The starting design is a 94-residue helical minibinder that lays its first two helices against a mostly helical patch of an acyl carrier protein from Paenibacillaceae.

Target sequence: MLDMNEVKIKLIEITMEVTGEGEMPETDQIEESLQKPLEDWGVDSLSALELAVHLERNFGVRMEEKELANLETLADLVHAVEEKGKG

Starting binder: SPESDEERLDRIIRYFKLLAEAIHEDPRRYPERAKRLARILKEDAEEIKRKGKAVEKAAKAIEIAEAIIALIDGKLEEADELFEEIMEKIKEAQ

Predicted starting complex, target first:
Amino acid sequence: MLDMNEVKIKLIEITMEVTGEGEMPETDQIEESLQKPLEDWGVDSLSALELAVHLERNFGVRMEEKELANLETLADLVHAVEEKGKG
Amino acid sequence: SPESDEERLDRIIRYFKLLAEAIHEDPRRYPERAKRLARILKEDAEEIKRKGKAVEKAAKAIEIAEAIIALIDGKLEEADELFEEIMEKIKEAQ
């Protein structure tokens, strides 16, 4: 069972791996970083779909097409993990 | 509730549909990202196939992944035909 602080860090790491862009924020900047638009991380429609696969593999979270279309920030993904993974 | 292997394969196939549509819409954008994603989904289907459950649907998902990789790898002038074949395979697998 993962701590939500660990989920936030892991999600940033995954996003950077998928896009090849960005850098890990300092601990006190994590929450602000999660509010960045996904496009500022280099995420496009292909990257968003890959993130969804990684969410399934790492957290057991299932994302559908409508949910993927509505994502704007990493915070949205953290909320999805929190809502679906803590069931 | 826990997701069955059949349900996971159904979602994998839906992701293949999204991937194929994205490639067809803009085939020159990020071909390596698209191939990486197809391989990741193929690995998941192969894992399910090795379990011995839902083997037929897993095999179809693997076949779709290979067709998508072929689409990416070099058929710009034939992309519409290959895309239609991929979409038919997806329909048959659902």

All structures and binding changes here are computed predictions, not measurements.

At the centre, binder Tyr15, Leu18, Leu37, Ile40 and Leu41 cover a hydrophobic patch around target Leu49 and Val53. Salt bridges surround it: binder arginines meet target Asp44, Glu50, Glu56 and Glu64, while binder Glu43 and Asp44 meet target Arg57. Every mutation is in the binder, and each variant is compared with the running best, initially this design.

## Variant 1

Problem: What consequence does Ala22Glu/Tyr30Asn have for predicted binding?

Solution: It becomes stronger, and both mutations stay. Ala22 only grazes target Ser45 and Leu46, whereas Glu22 hydrogen-bonds to the serine and rests against the leucine. In the loop, Asn30 largely gives up the tyrosine's contact with target Asp44. The new hydrogen bond may help, but neither mutation is tested alone.

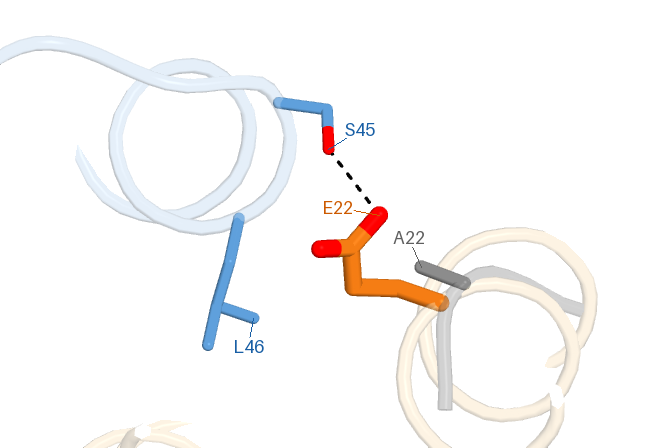
Ala22Glu beside target Ser45 and Leu46, with the old side chain gray, the new one orange and target residues blue. The close-ups each come from a single predicted structure, whose polar contacts are dashed; the text counts only contacts that most of the models share.

## Variant 2

Problem: Is the binder predicted to bind better with Glu3Ala?

Solution: Yes, better, and Ala3 is kept. Early in helix 1, Glu3 lies against target Arg62, while alanine makes no lasting contact. Binder Arg36 gains packing against target Glu50, but the contacts do not clearly explain the improvement.

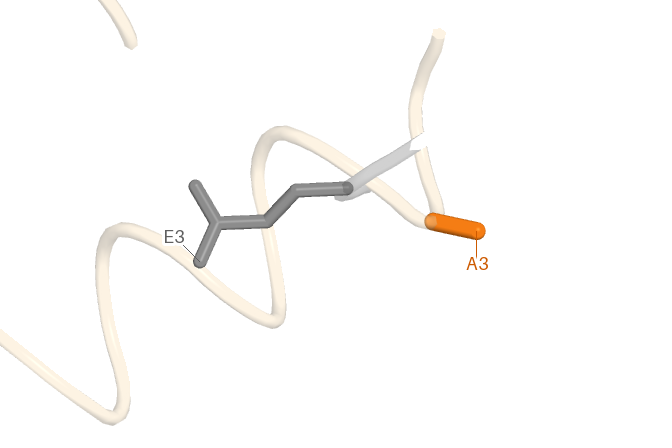
Glu3Ala, with the old binder laid onto the new pose and no target residue near enough to draw.

## Variant 3

Problem: Does the modelled Arg29Lys/Leu37Asp variant still hold onto the target as well?

Solution: No, far less well, and it is dropped. Beforehand, binder Arg29 hydrogen-bonds to target Ser45, and Leu37 sits against target Leu49 and Glu50. The variant cannot be placed reliably. Burying an aspartate beside a leucine and another acid is a plausible cost, though Lys29 may contribute.

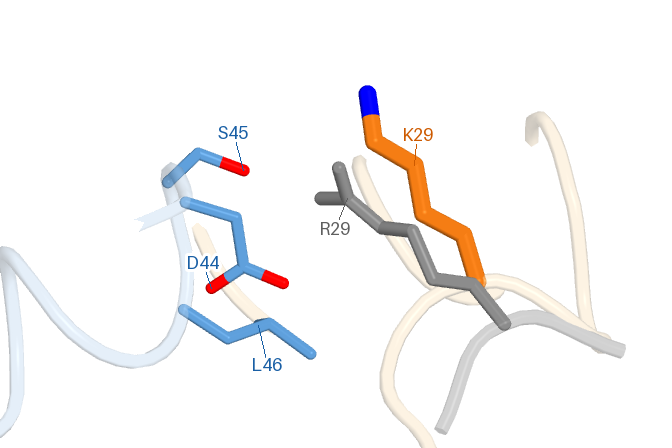
Arg29Lys laid onto the earlier pose, near target Asp44, Ser45 and Leu46.

## Variant 4

Problem: What does Glu22Ile/Asn30His do to predicted binding?

Solution: Binding weakens, so the running best stands. Ile22 touches target Ser45 and Leu46 but cannot make glutamate's hydrogen bond, and His30 only brushes the target. Binder Arg14 also loses its salt bridge to target Glu64. These losses may outweigh the contacts gained elsewhere.

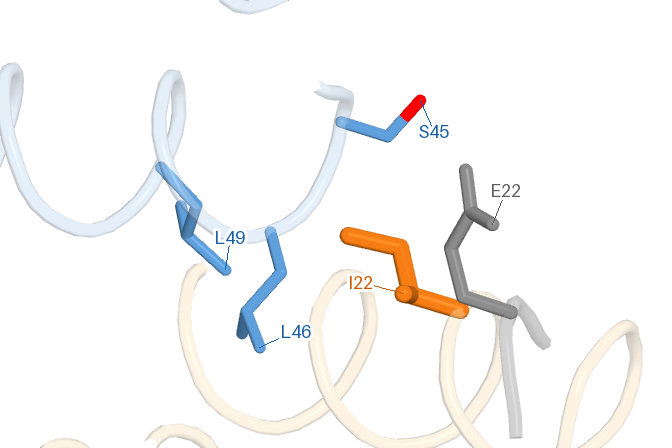
Glu22Ile beside target Ser45, Leu46 and Leu49.

## Variant 5

Problem: Is binding expected to improve with Leu37Val/Ile40Met?

Solution: Yes, and both helix 2 mutations carry forward. The smaller Val37 keeps contact with target Glu50. Met40 retains target Val53 and trades packing against Glu50 for His54 and Arg57. Binder Arg33 switches its salt bridge from target Asp44 to Glu50. Together, the short and long side chains may fit this target helix better.

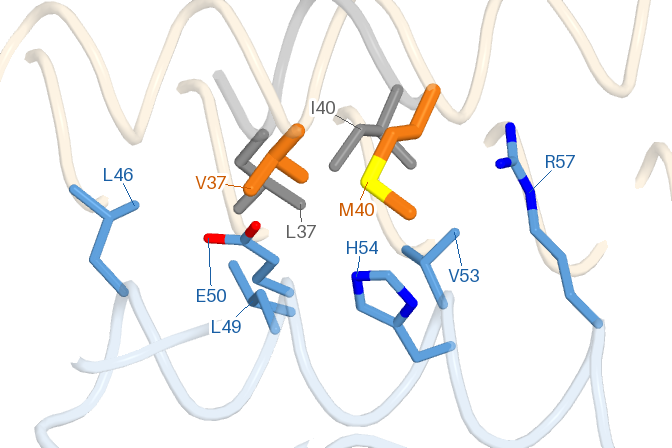
Leu37Val/Ile40Met among target Leu49, Glu50, Val53, His54 and Arg57.

## Variant 6

Problem: Is the Asn30Lys variant predicted to hold on as well as before?

Solution: Yes, about as well, and Asn30 remains. Asparagine skims target Leu46, while lysine forms a salt bridge with target Asp44. Binder Arg33 also returns to that aspartate from target Glu50, so gains and losses may cancel.

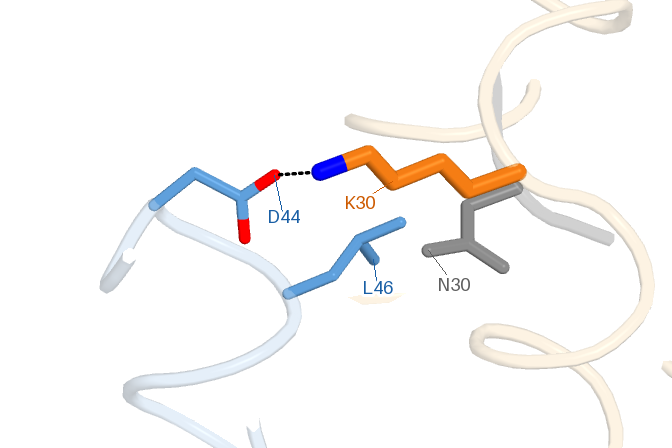
Asn30Lys near target Asp44 and Leu46.

## Variant 7

Problem: How does Leu18Thr/Leu41Phe affect computed binding?

Solution: It becomes much weaker, and the pair is discarded. Thr18 keeps leucine's contact with target Glu65 but loses Leu49. Phe41 still meets target Val53, while binder Tyr15 moves off that valine. Shrinking one central side chain and enlarging another probably disrupts the hydrophobic fit.

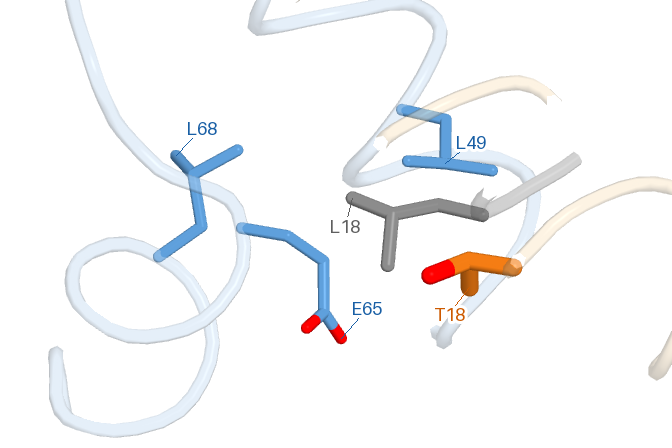
Leu18Thr beside target Leu49, Glu65 and Leu68.

## Variant 8

Problem: Does Glu22Ile alone give better predicted binding?

Solution: No, far worse, so Glu22 stays. The hydrogen bond to target Ser45 disappears, and isoleucine scarcely reaches target Leu46. The binder shifts, its Arg14 pairing with target Glu56 instead of Glu64. This suggests that Glu22 helps fix the pose.

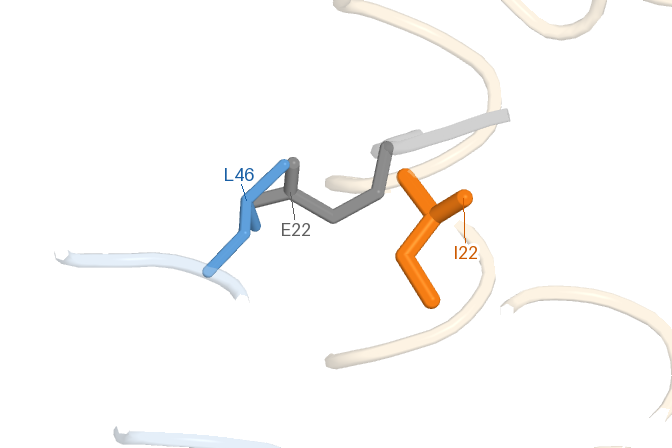
Glu22Ile near target Leu46, with the old binder laid onto the new pose.

## Variant 9

Problem: With Ala3Glu, does the modelled binder keep its hold?

Solution: Yes, about equally, and Ala3 remains. Unlike alanine, glutamate forms a salt bridge with target Arg62, but it also approaches the like-charged target Glu56. These effects may offset each other. Since removing this glutamate helps in variant 2, its effect seems to depend on context.

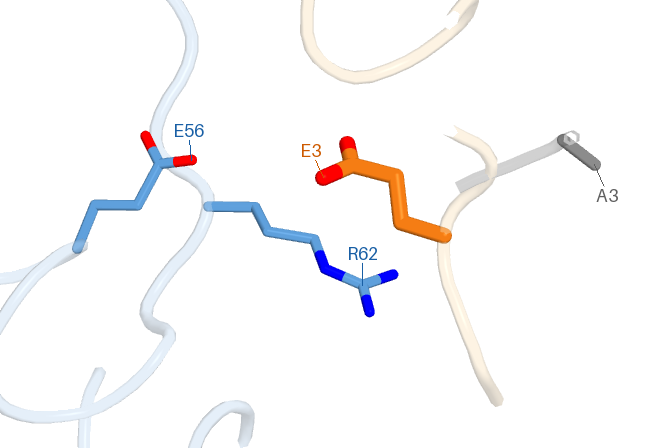
Ala3Glu near target Glu56 and Arg62, with the old binder laid onto the new pose.

## Variant 10

Problem: What consequence is predicted for Arg36Phe/Glu43Gln?

Solution: Binding becomes much weaker, and neither mutation is kept. Phe36 still lies against target Glu50 but cannot pair with its charge. Gln43 replaces a salt bridge to target Arg57 with a hydrogen bond. Helix 2 thus loses charge pairing at both sites, the likely cause, though their shares are unknown.

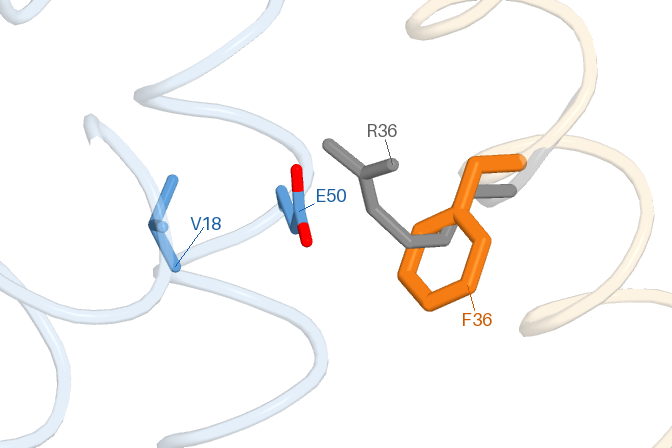
Arg36Phe beside target Val18 and Glu50.

## Variant 11

Problem: Is the binder expected to bind better with Tyr15Trp/Ala79Leu?

Solution: No, worse, and the running best is unchanged. Trp15 adds contact with target Leu49 and Leu68 but lacks tyrosine's hydrogen bond to the target Met63 backbone. Binder Leu18 loses target Leu49, perhaps crowded by the larger ring. Position 79, in helix 4, has no stable target contact either way.

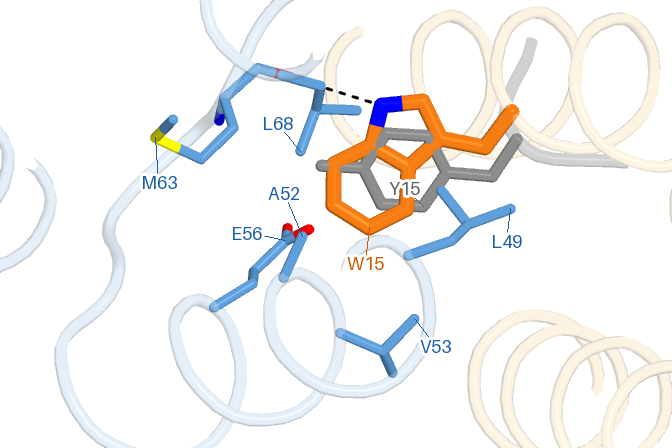
Tyr15Trp among target Leu49, Ala52, Val53, Met63 and Leu68.

## Variant 12

Problem: Is the Arg14Asn variant predicted to hold on as firmly?

Solution: No, less firmly, so Arg14 stays. Arginine reaches from helix 1 to pair with target Glu64, whereas the short, neutral asparagine only grazes target Glu65. The missing salt bridge is the likely reason.

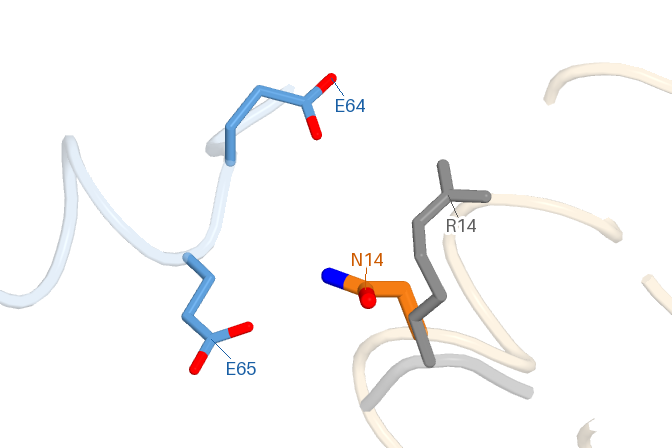
Arg14Asn near target Glu64 and Glu65.

## Variant 13

Problem: What happens to computed binding with Arg11Tyr/Ala59Glu?

Solution: It strengthens, and both mutations carry forward. Arg11 pairs with target Glu56 but sits near the positive target Arg62. Tyr11 rests against both, plausibly easing repulsion, although binder Arg8 now approaches that arginine. Position 59, in helix 3, makes no lasting target contact before or after, but its contribution cannot be excluded.

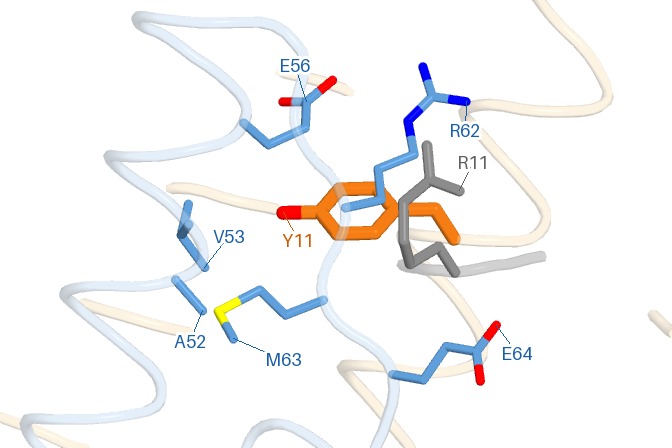
Arg11Tyr beside target Glu56, Arg62 and their neighbours.

## Variant 14

Problem: Does predicted binding improve with Tyr11Arg/Glu22Ala?

Solution: No, it worsens, and both reversions are dropped. Arg11 regains its salt bridge to target Glu56 but again brings positive charge near target Arg62. Ala22 loses the hydrogen bond to target Ser45. Either change could account for the decline.

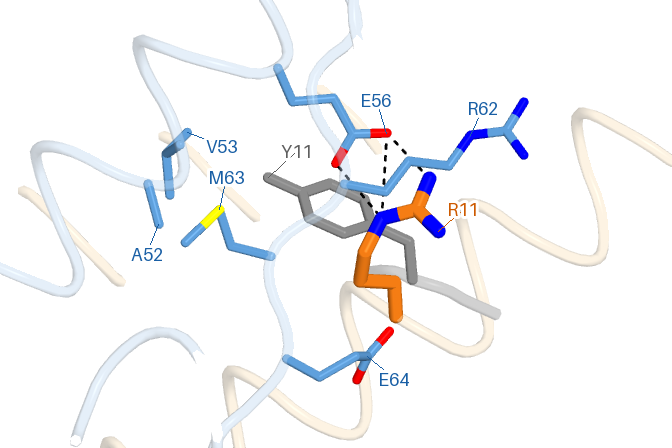
Tyr11Arg near target Glu56, Arg62 and Met63.

## Variant 15

Problem: Does the modelled Tyr11Arg/Val37Leu variant hold on as well as the running best?

Solution: No, less well, so it is set aside. Valine and leucine both touch target Leu49 and Glu50 here, while Arg11 again faces target Arg62. Two weaker variants sharing Tyr11Arg suggest a preference for tyrosine, though neither isolates it.

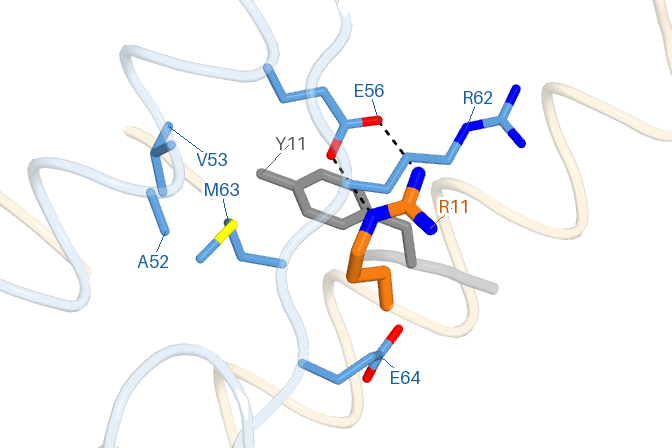
Tyr11Arg among target Val53, Glu56 and Arg62.

## Variant 16

Problem: How does Tyr15His/Met40Lys change predicted binding?

Solution: Binding weakens, and neither mutation stays. His15 keeps tyrosine's packing partners but hydrogen-bonds to the target backbone at Leu49 instead of Met63. Lys40 adds a salt bridge to target Glu50 and replaces packing against His54 with a hydrogen bond. These bonds may not repay the cost of putting more polar groups beside target Val53.

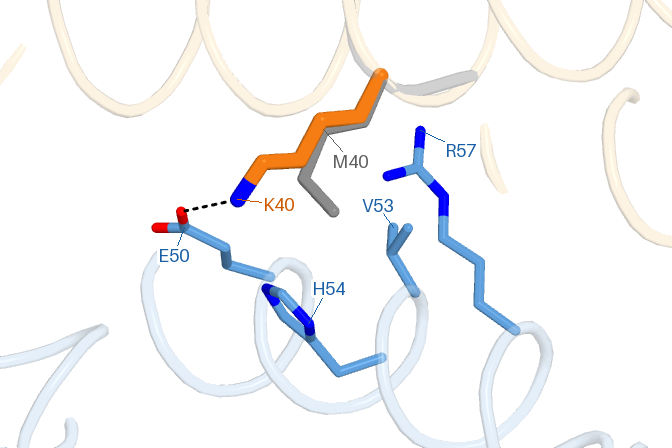
Met40Lys beside target Glu50, Val53, His54 and Arg57.

## What the target wants

The overall best is variant 13, predicted to bind far better than the start, with a confidently modelled interface. It carries Glu3Ala/Arg11Tyr/Ala22Glu/Tyr30Asn/Leu37Val/Ile40Met/Ala59Glu.

Final binder: SPASDEERLDYIIRYFKLLAEEIHEDPRRNPERAKRVARMLKEDAEEIKRKGKAVEKAEKAIEIAEAIIALIDGKLEEADELFEEIMEKIKEAQ

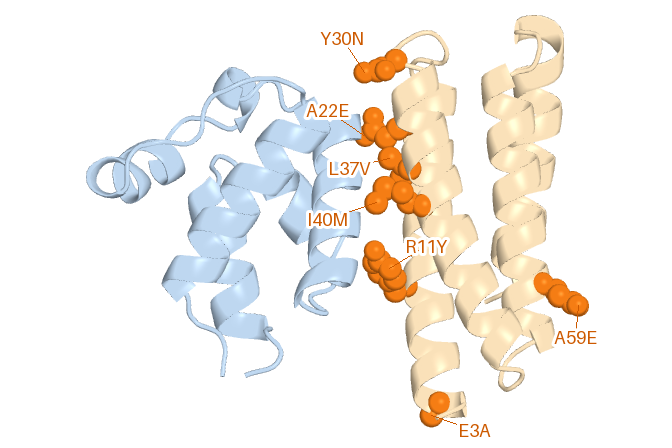
The final complex, with the target pale blue, the binder pale orange and side chains that differ from the start as orange spheres.

The predictions favor a hydrophobic centre of binder Leu18, Val37, Met40 and Leu41 over target Leu49 and Val53, with binder Tyr15 adding a hydrogen bond to the target Met63 backbone. At the rim, single mutations support binder Glu22 facing target Ser45 and binder Arg14 facing target Glu64. Paired mutations suggest a positive residue at binder position 36 for target Glu50, an acid at 43 for target Arg57, and a neutral aromatic at 11 beside target Arg62.

The predictions disfavor variants that put charge or greater polarity in the centre, enlarge its side chains to bulkier rings, or strip the polar partners at 14, 22, 36 and 43. An extra peripheral salt bridge, as from binder position 3 or 30, brings no clear predicted gain.